# Minibinder variants against quinol monooxygenase YgiN

The target was quinol monooxygenase YgiN from Pelagibacterium.

Target sequence: MILMTARYFIKDGHRDQVLADLSEMAEEIRKFEPGCVSYEVWGSNEHPNQFLLCEVYIDEPAADGHRRTAHFERIIAGRIVPKLERREREFFSKLIG

Starting binder sequence: MKTYTKEELRELYHNSAYGYLLGKAAIKKLVKIKRKKGYEITKEEIKLLKKYKKAVEKLYKEYKKENPDKKISMKKFVMQNRAEVKAVLEKQ

Predicted complex (target, then binder):
Amino acid sequence: MILMTARYFIKDGHRDQVLADLSEMAEEIRKFEPGCVSYEVWGSNEHPNQFLLCEVYIDEPAADGHRRTAHFERIIAGRIVPKLERREREFFSKLIG
Amino acid sequence: MKTYTKEELRELYHNSAYGYLLGKAAIKKLVKIKRKKGYEITKEEIKLLKKYKKAVEKLYKEYKKENPDKKISMKKFVMQNRAEVKAVLEKQ
């Protein structure tokens, strides 16, 4: 099991559209990515333009495959990334549970 | 209950081949996961998924025959050869 976190720093005025794009992305993942165990989007209480994505994959091939899907290219790369100031990713291995 | 078109089923398999659709019980596991998420996979669709799996296994076996000194797992082969795998699935 692999956890990937992605912190999105969203350009001013784009929060609601990024959230809508992520909702569409979550539905594509639900439909086409059985190797994605969990896909969650959390809003920062202190910073309204920051989201934290918590993504759990069954293994490294599933995590790599996620980034190569047509819906990733269309939604994340094509629509969301241009609305971000930056994003920060980190990968975690499960130690307990 | 949601369903898949043939093209969407192929996309589902192609996206899943990296993780666990290469193992012996993989298709049964996929069906259970998708049903829990509200998707129906019919008996005809299960037959097509099995054809996909056999086609990918054949592609890997041919690669190993042509490259006997290469030490590559089927998972790595599929990850490194996405376009060839996709093309084989489209022929089914």

All structures and binding effects here were computed, not measured, and experiments might show otherwise.

## 1. Gly19Lys

With Gly19Lys, predicted binding weakened relative to the parent, here the starting design. Binder Gly19 sat in a loop, just brushing target Asp59 and Pro61. The lysine variant could not be placed reliably on the target, perhaps because the loop accommodated a side chain poorly there.

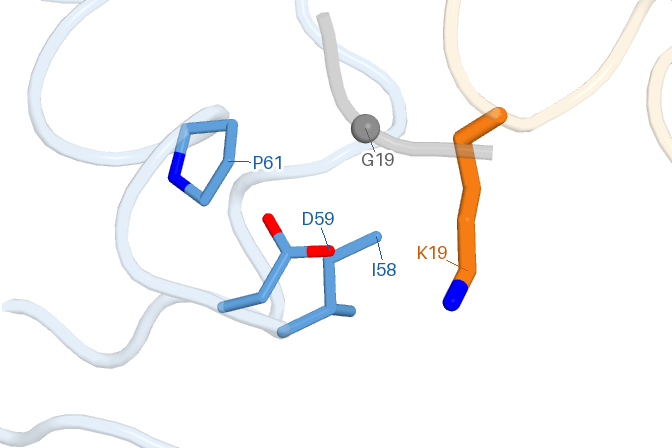
Gly19Lys, with the old residue in gray, the new one in orange, and target Ile58, Asp59 and Pro61 in blue. These views use one predicted model apiece and draw its polar contacts as dashes; a bond that most other predictions lack is treated as absent in the text.

## 2. Lys75Ser

When the binder carried Lys75Ser, its predicted affinity rose. Lys75, in binder helix 4, had formed a salt bridge with target Asp59 and rested against target Pro61, whereas serine only grazed Pro61. The contacts did not explain why giving up a salt bridge helped. This variant became the parent.

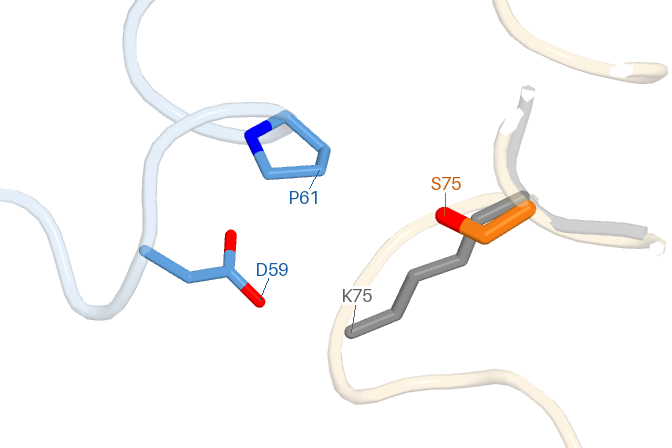
Lys75Ser beside target Asp59 and Pro61.

## 3. Tyr18Gln + Tyr20Lys

The Tyr18Gln + Tyr20Lys variant was predicted to bind less strongly than the parent. In the binder loop, Tyr18 had lain against target Pro61 and Gly65, and glutamine kept only Gly65. Binder Tyr20 had hydrogen-bonded to the backbone of target Pro34 and Gly35 and touched Gly35 and Ile58. Lysine instead met target Asp59, bonding to it through its own backbone. Either tyrosine's loss could have been responsible, and neither substitution was kept.

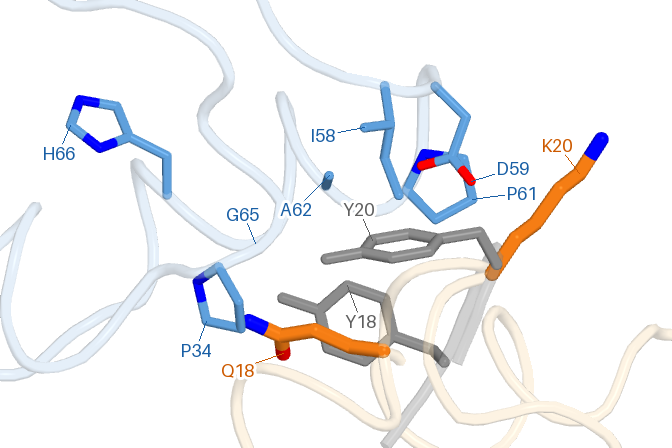
Tyr18Gln + Tyr20Lys among target Pro34, Ile58, Asp59, Pro61 and Gly65.

## 4. Gly19Ala

For Gly19Ala, the prediction was weaker binding than the parent's. The binder's loop glycine had skimmed target Asp59. Alanine pressed against target Ala62, and neighboring binder Tyr18 lost its contact with target Pro61. Even a methyl group seemed to shift this loop, which, together with the lysine result, suggested a need for glycine's small size or backbone freedom.

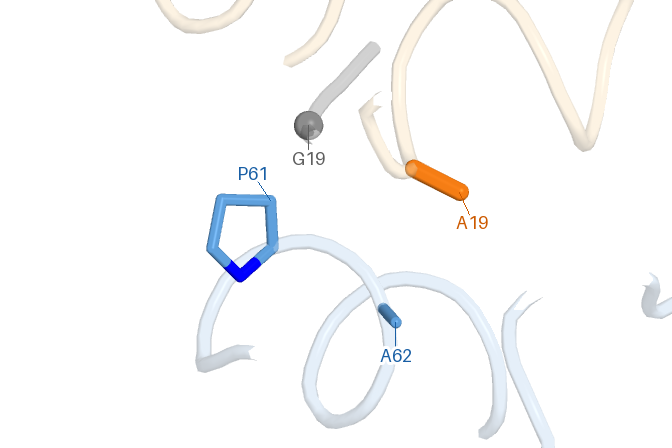
Gly19Ala near target Pro61 and Ala62, with the parent superimposed on the variant's pose.

## 5. Glu8Trp + Met79Lys

With Glu8Trp + Met79Lys, modelled binding weakened sharply. Glu8, in binder helix 1, had lain against target Lys31 and Phe32 and formed a salt bridge with that lysine. Met79, in binder helix 4, had touched target Pro61. No dependable arrangement emerged for the variant. Removing a charge pair and putting a charge against proline were both plausible costs, but they could not be separated.

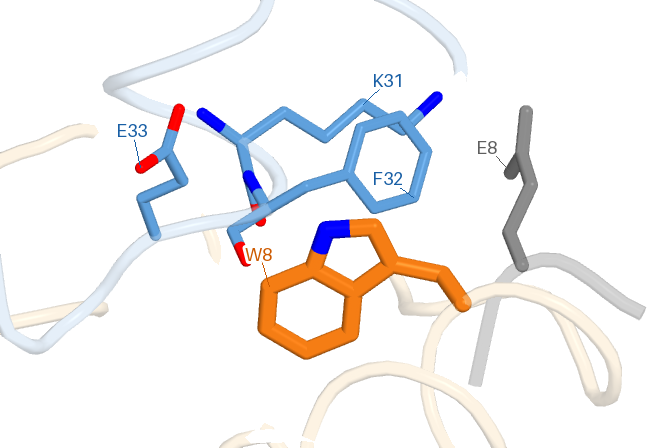
Glu8Trp overlaid on the parent's pose, near target Lys31, Phe32 and Glu33.

## 6. Ile33Phe

When the binder carried Ile33Phe, its computed affinity fell. Both side chains reached target Pro34 from binder helix 2, but binder Asn15 lost its hydrogen bond to the backbone of target Phe32. The larger ring may have disturbed the fit around the proline, so that keeping a hydrophobic contact was not enough.

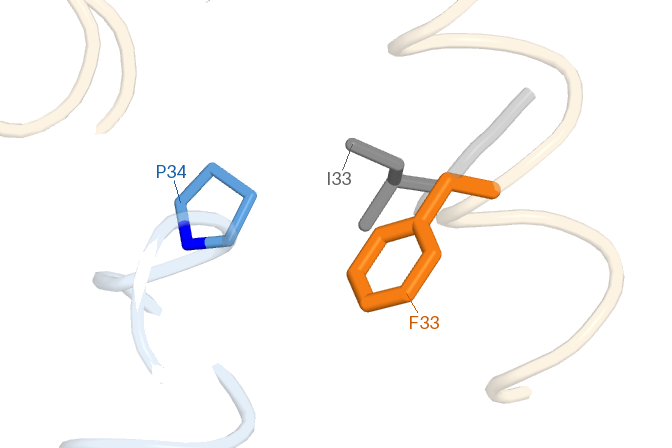
Ile33Phe next to target Pro34.

## 7. Leu12Arg + Gly19Ala

The Leu12Arg + Gly19Ala variant was expected to bind far less strongly. In the parent, Leu12 of helix 1 covered target Phe32 and Pro34, while loop residue Gly19 lightly touched target Asp59. The variant's placement was uncertain. Gly19Ala alone had cost less, suggesting that a charged arginine against this nonpolar patch added to the damage.

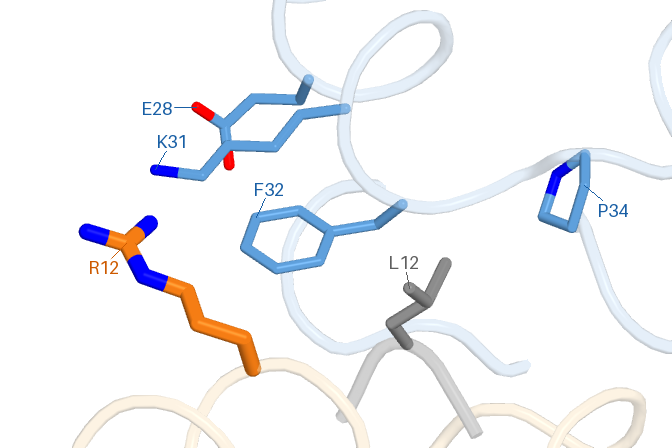
Leu12Arg superimposed on the parent's pose, with target Glu28, Lys31, Phe32 and Pro34.

## 8. Tyr4Glu

The call on Tyr4Glu was much weaker predicted binding. From a loop near the binder's N-terminus, Tyr4 had leaned on target Lys31 and hydrogen-bonded to its backbone. The glutamate variant gave no trustworthy complex. Although its charge complemented lysine, glutamate probably could not replace the ring's reach and flat surface.

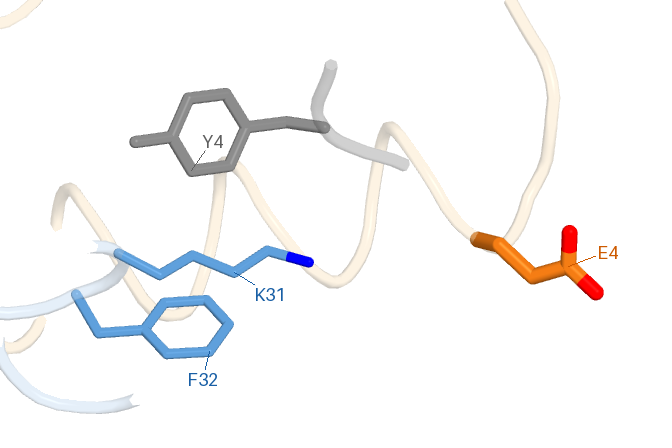
Tyr4Glu laid over the parent's pose, beside target Lys31 and Phe32.

## 9. Tyr20Lys + Lys37Arg

With Tyr20Lys + Lys37Arg, predicted binding improved. In binder helix 2, Arg37 retained lysine's packing and backbone hydrogen bond with target Arg30. It also touched target Pro34 and bonded to the backbone of target Arg30, Glu33 and Cys36, as suits a guanidinium group able to donate in several directions.

Binder loop position 20 again traded target Pro34, Gly35 and Ile58 for Asp59. Elsewhere, binder Tyr4 reached target Phe32 and binder Leu21 reached target Ile58. Neither substitution was tested alone, so the gain belonged to the pair, and both entered the new parent.

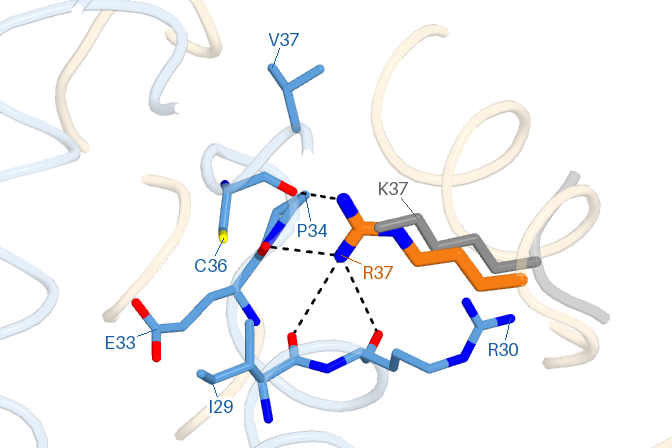
Lys37Arg with target Arg30, Glu33, Pro34 and Cys36.

## 10. Glu11Phe + Lys36Gln

When the binder carried Glu11Phe + Lys36Gln, its modelled affinity fell steeply. In binder helix 1, Phe11 kept glutamate's contact with target Phe32 and added target His71. In helix 2, Gln36 gave up lysine's faint touch on target Arg30. Binder Glu8 also stopped packing against target Lys31. These modest shifts did not account for so large a drop.

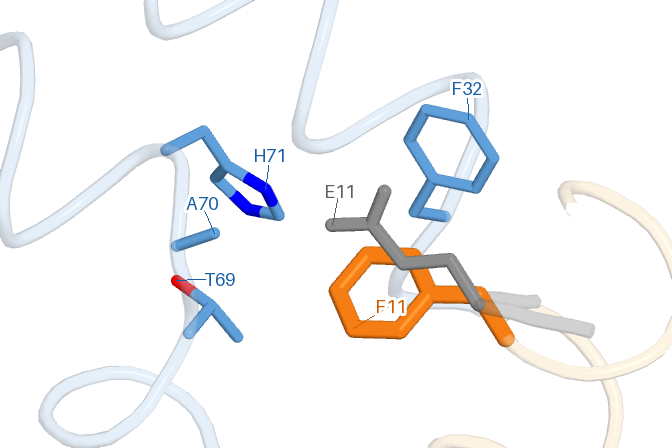
Glu11Phe near target Phe32, Thr69, Ala70 and His71.

## 11. Lys20Leu + Arg37Tyr

The Lys20Leu + Arg37Tyr variant was predicted to bind much less strongly. Binder Tyr37 still lay against target Arg30 but made none of arginine's hydrogen bonds, and binder Leu20 left target Asp59 for Pro34 and Ile58. Binder Leu21 lost those same two partners and binder Tyr4 lost target Phe32, although binder Ser16 gained target Pro34. The new nonpolar contacts apparently could not repay what the pair had removed.

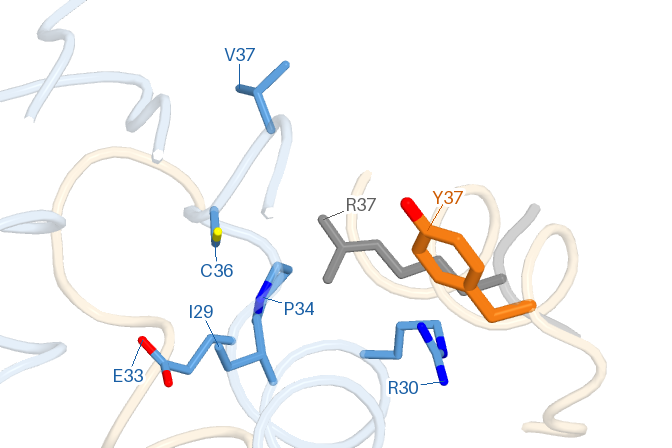
Arg37Tyr alongside target Arg30, Glu33, Pro34 and Cys36.

## 12. Glu8Leu + Arg82Ala

For Glu8Leu + Arg82Ala, the prediction was a large loss of binding relative to the parent. Leucine could not reproduce binder Glu8's salt bridge with target Lys31, and alanine removed the long side chain that had reached target Arg68 from binder helix 5. The variant's own contacts could not be read reliably, and either substitution might have dominated.

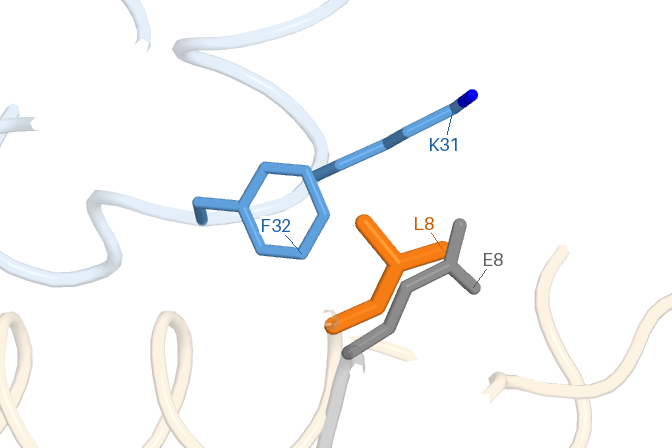
Glu8Leu beside target Lys31 and Phe32.

## 13. Glu11Ser + Tyr18Gln

With Glu11Ser + Tyr18Gln, computed binding weakened greatly. Binder Ser11 still touched target Phe32, as glutamate had. Binder Gln18 exchanged tyrosine's packing against target Pro61 and Gly65 for a hydrogen bond between its backbone and that of target Ala62. A broad ring plausibly suited this shallow surface better, but Tyr18Gln was again paired, leaving its share of the loss unknown.

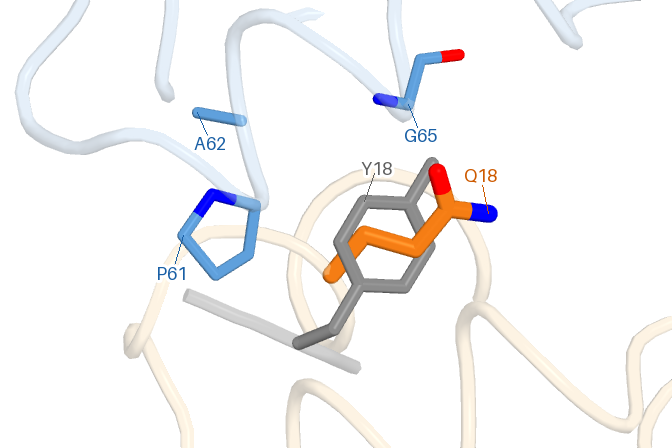
Tyr18Gln with target Pro61, Ala62 and Gly65.

## 14. Tyr4Glu + Leu12Lys

When the binder carried Tyr4Glu + Leu12Lys, its expected affinity dropped far below the parent's. Binder Tyr4 and Leu12 had together covered target Lys31, Phe32 and Pro34, and with both made charged, no convincing binding arrangement remained. Tyr4Glu alone had been very costly in an earlier parent, so this result said little about Leu12Lys itself.

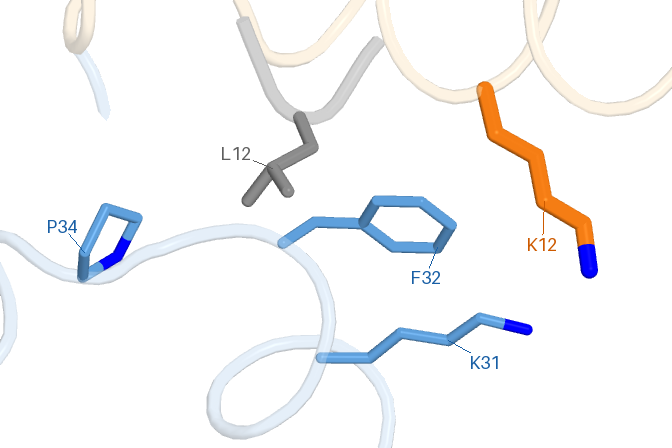
Leu12Lys overlaid on the parent's pose, near target Lys31, Phe32 and Pro34.

## 15. Gly19Trp

The Gly19Trp variant was modelled as binding less strongly. Where the binder's glycine had only skirted target Asp59 and Pro61, tryptophan spread over target Pro34, Gly35 and Ile58. Meanwhile, binder Lys20 lost its packing with target Asp59, and binder Leu21 with target Pro34. Like alanine, tryptophan seemed to gain contacts at its neighbors' expense.

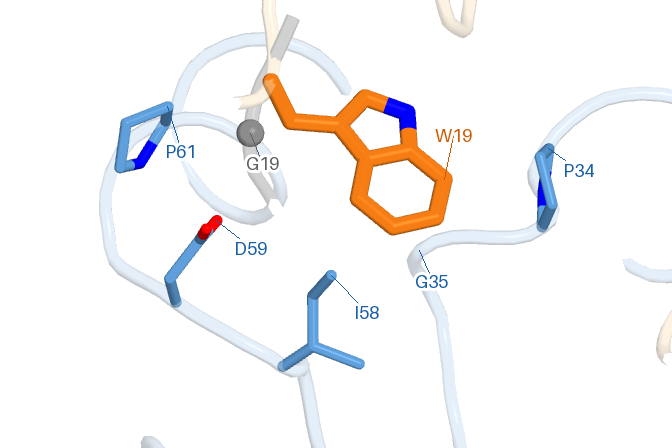
Gly19Trp among target Pro34, Gly35, Ile58, Asp59 and Pro61.

## 16. Lys34Met

The call on Lys34Met was greatly improved predicted binding. Lys34, in binder helix 2, had touched target Lys31 and hydrogen-bonded to the backbone of target Arg30 and Lys31. Methionine gave up those bonds and nestled against target Lys31 and Pro34. A flexible nonpolar chain probably fitted there without the cost of partly burying a charge.

Binder Ser16 gained contact with target Pro34, and binder Arg37 bonded to that proline's backbone. The improvement came even though Arg37 lay close to the like charge of target Arg30 and binder Lys2 lost its salt bridge with target Glu27. This variant became the parent.

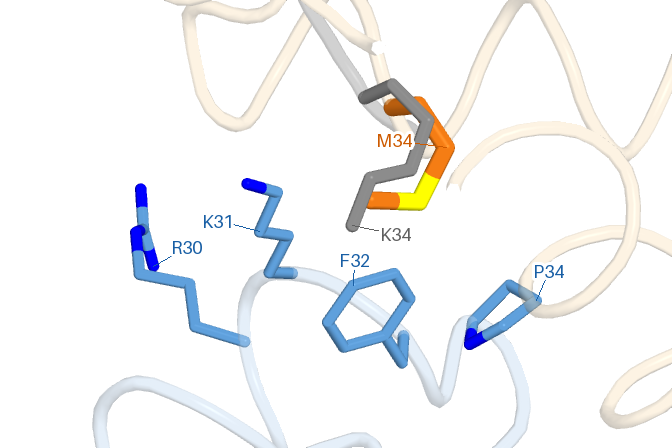
Lys34Met beside target Arg30, Lys31, Phe32 and Pro34.

## 17. Ser16Ala

With Ser16Ala, predicted binding held about steady. Either small side chain touched target Pro34 from binder helix 1, suggesting that the hydroxyl contributed little. Binder Arg37 added a hydrogen bond to the backbone of target Ile29 without evident benefit, and the parent kept its serine.

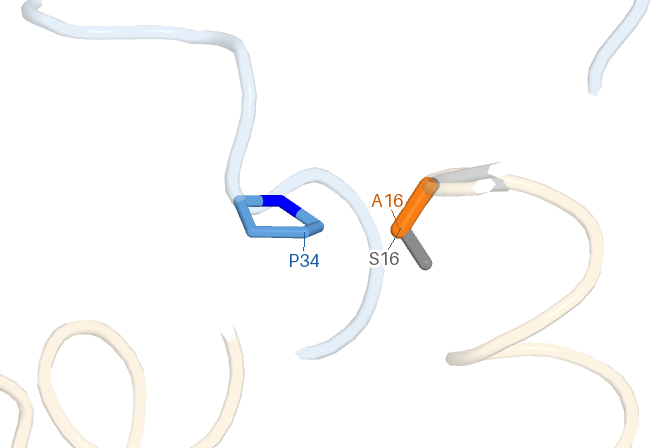
Ser16Ala next to target Pro34.

## 18. Leu21Val

When the binder carried Leu21Val, its computed affinity fell. The binder's loop leucine had spanned target Pro34 and Ile58, whereas valine, probably too short, touched only Ile58. Binder Tyr18 also lost target Pro61, and the return of the salt bridge between binder Lys2 and target Glu27 did not compensate.

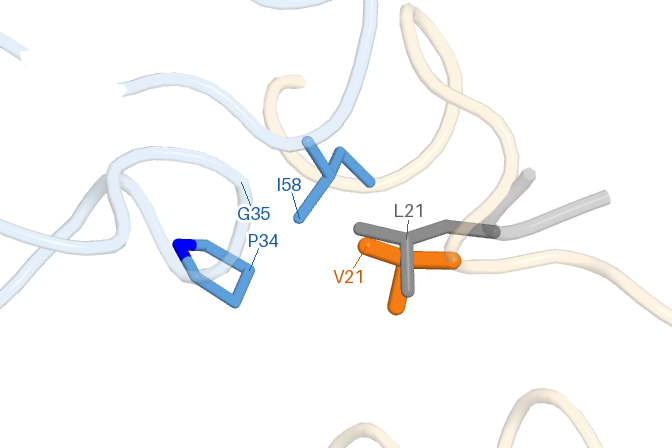
Leu21Val near target Pro34, Gly35 and Ile58.

## 19. Leu21Phe + Met34Gln

The Leu21Phe + Met34Gln variant was predicted to bind about as strongly as the parent. Binder Phe21 kept target Pro34 and traded Ile58 for Gly35, while binder Gln34 replaced methionine's packing with hydrogen bonds to the backbone of target Arg30 and Lys31.

Binder Asn15 gained target Thr69, and binder Lys20 gained target Ile58. However, binder Tyr4 lost its packing and Asn15 its hydrogen bond with target Phe32, and the backbone of binder Arg37 no longer bonded to target Arg30. Gains and losses may have cancelled, and neither substitution was kept.

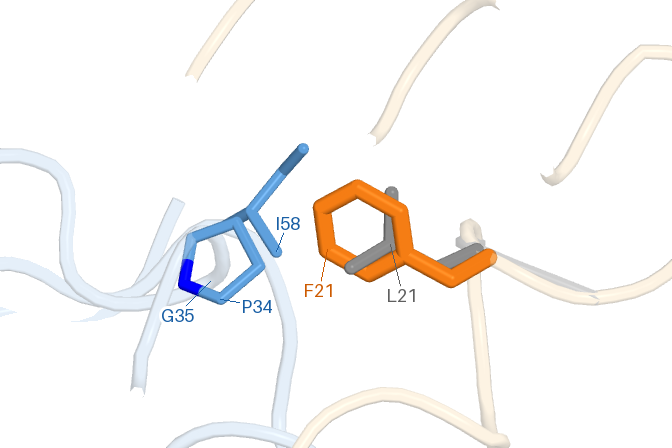
Leu21Phe with target Pro34, Gly35 and Ile58.

## The resulting design and the target's preferences

The best design was variant 16, which carried Tyr20Lys + Lys34Met + Lys37Arg + Lys75Ser. It was predicted to bind far better than the start, with a confidently modelled interface.

Final binder sequence: MKTYTKEELRELYHNSAYGKLLGKAAIKKLVKIMRKRGYEITKEEIKLLKKYKKAVEKLYKEYKKENPDKKISMSKFVMQNRAEVKAVLEKQ

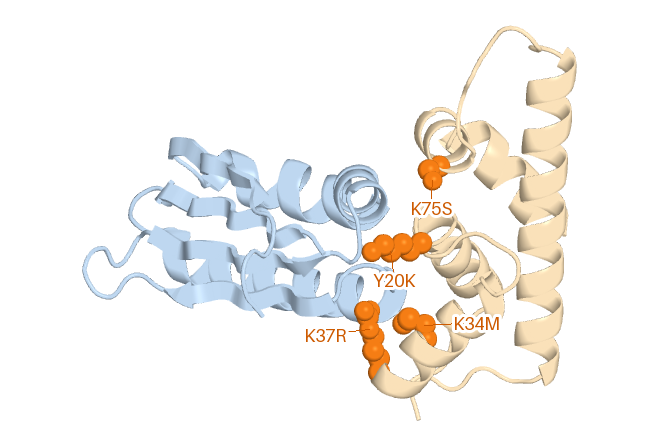
The whole final complex, with the target pale blue, the binder pale orange, and side chains that differ from the start as orange spheres.

The predictions favored a nonpolar enclosure around target Lys31, Phe32 and Pro34, supplied by binder Tyr4, Leu12, Leu21, Leu30, Ile33 and Met34. Single substitutions supported methionine over lysine at binder position 34, tyrosine over glutamate at 4, leucine over valine at 21 and isoleucine over phenylalanine at 33. Serine or alanine served at 16. Around this patch, binder Arg37 and Asn15 bonded to the target's backbone and binder Glu8 paired with target Lys31, although none of these was tested in isolation.

Along target Asp59 to Arg68, the favored binder had glycine at 19 and serine rather than lysine at 75. With less direct support, it also had an aromatic ring at 18, Lys20 against target Asp59, and the long side chains of Met79 and Arg82 reaching target Arg68.

The predictions argued against adding a side chain at binder position 19, putting charges in the nonpolar enclosure, or accepting a new contact or salt bridge at the price of existing packing.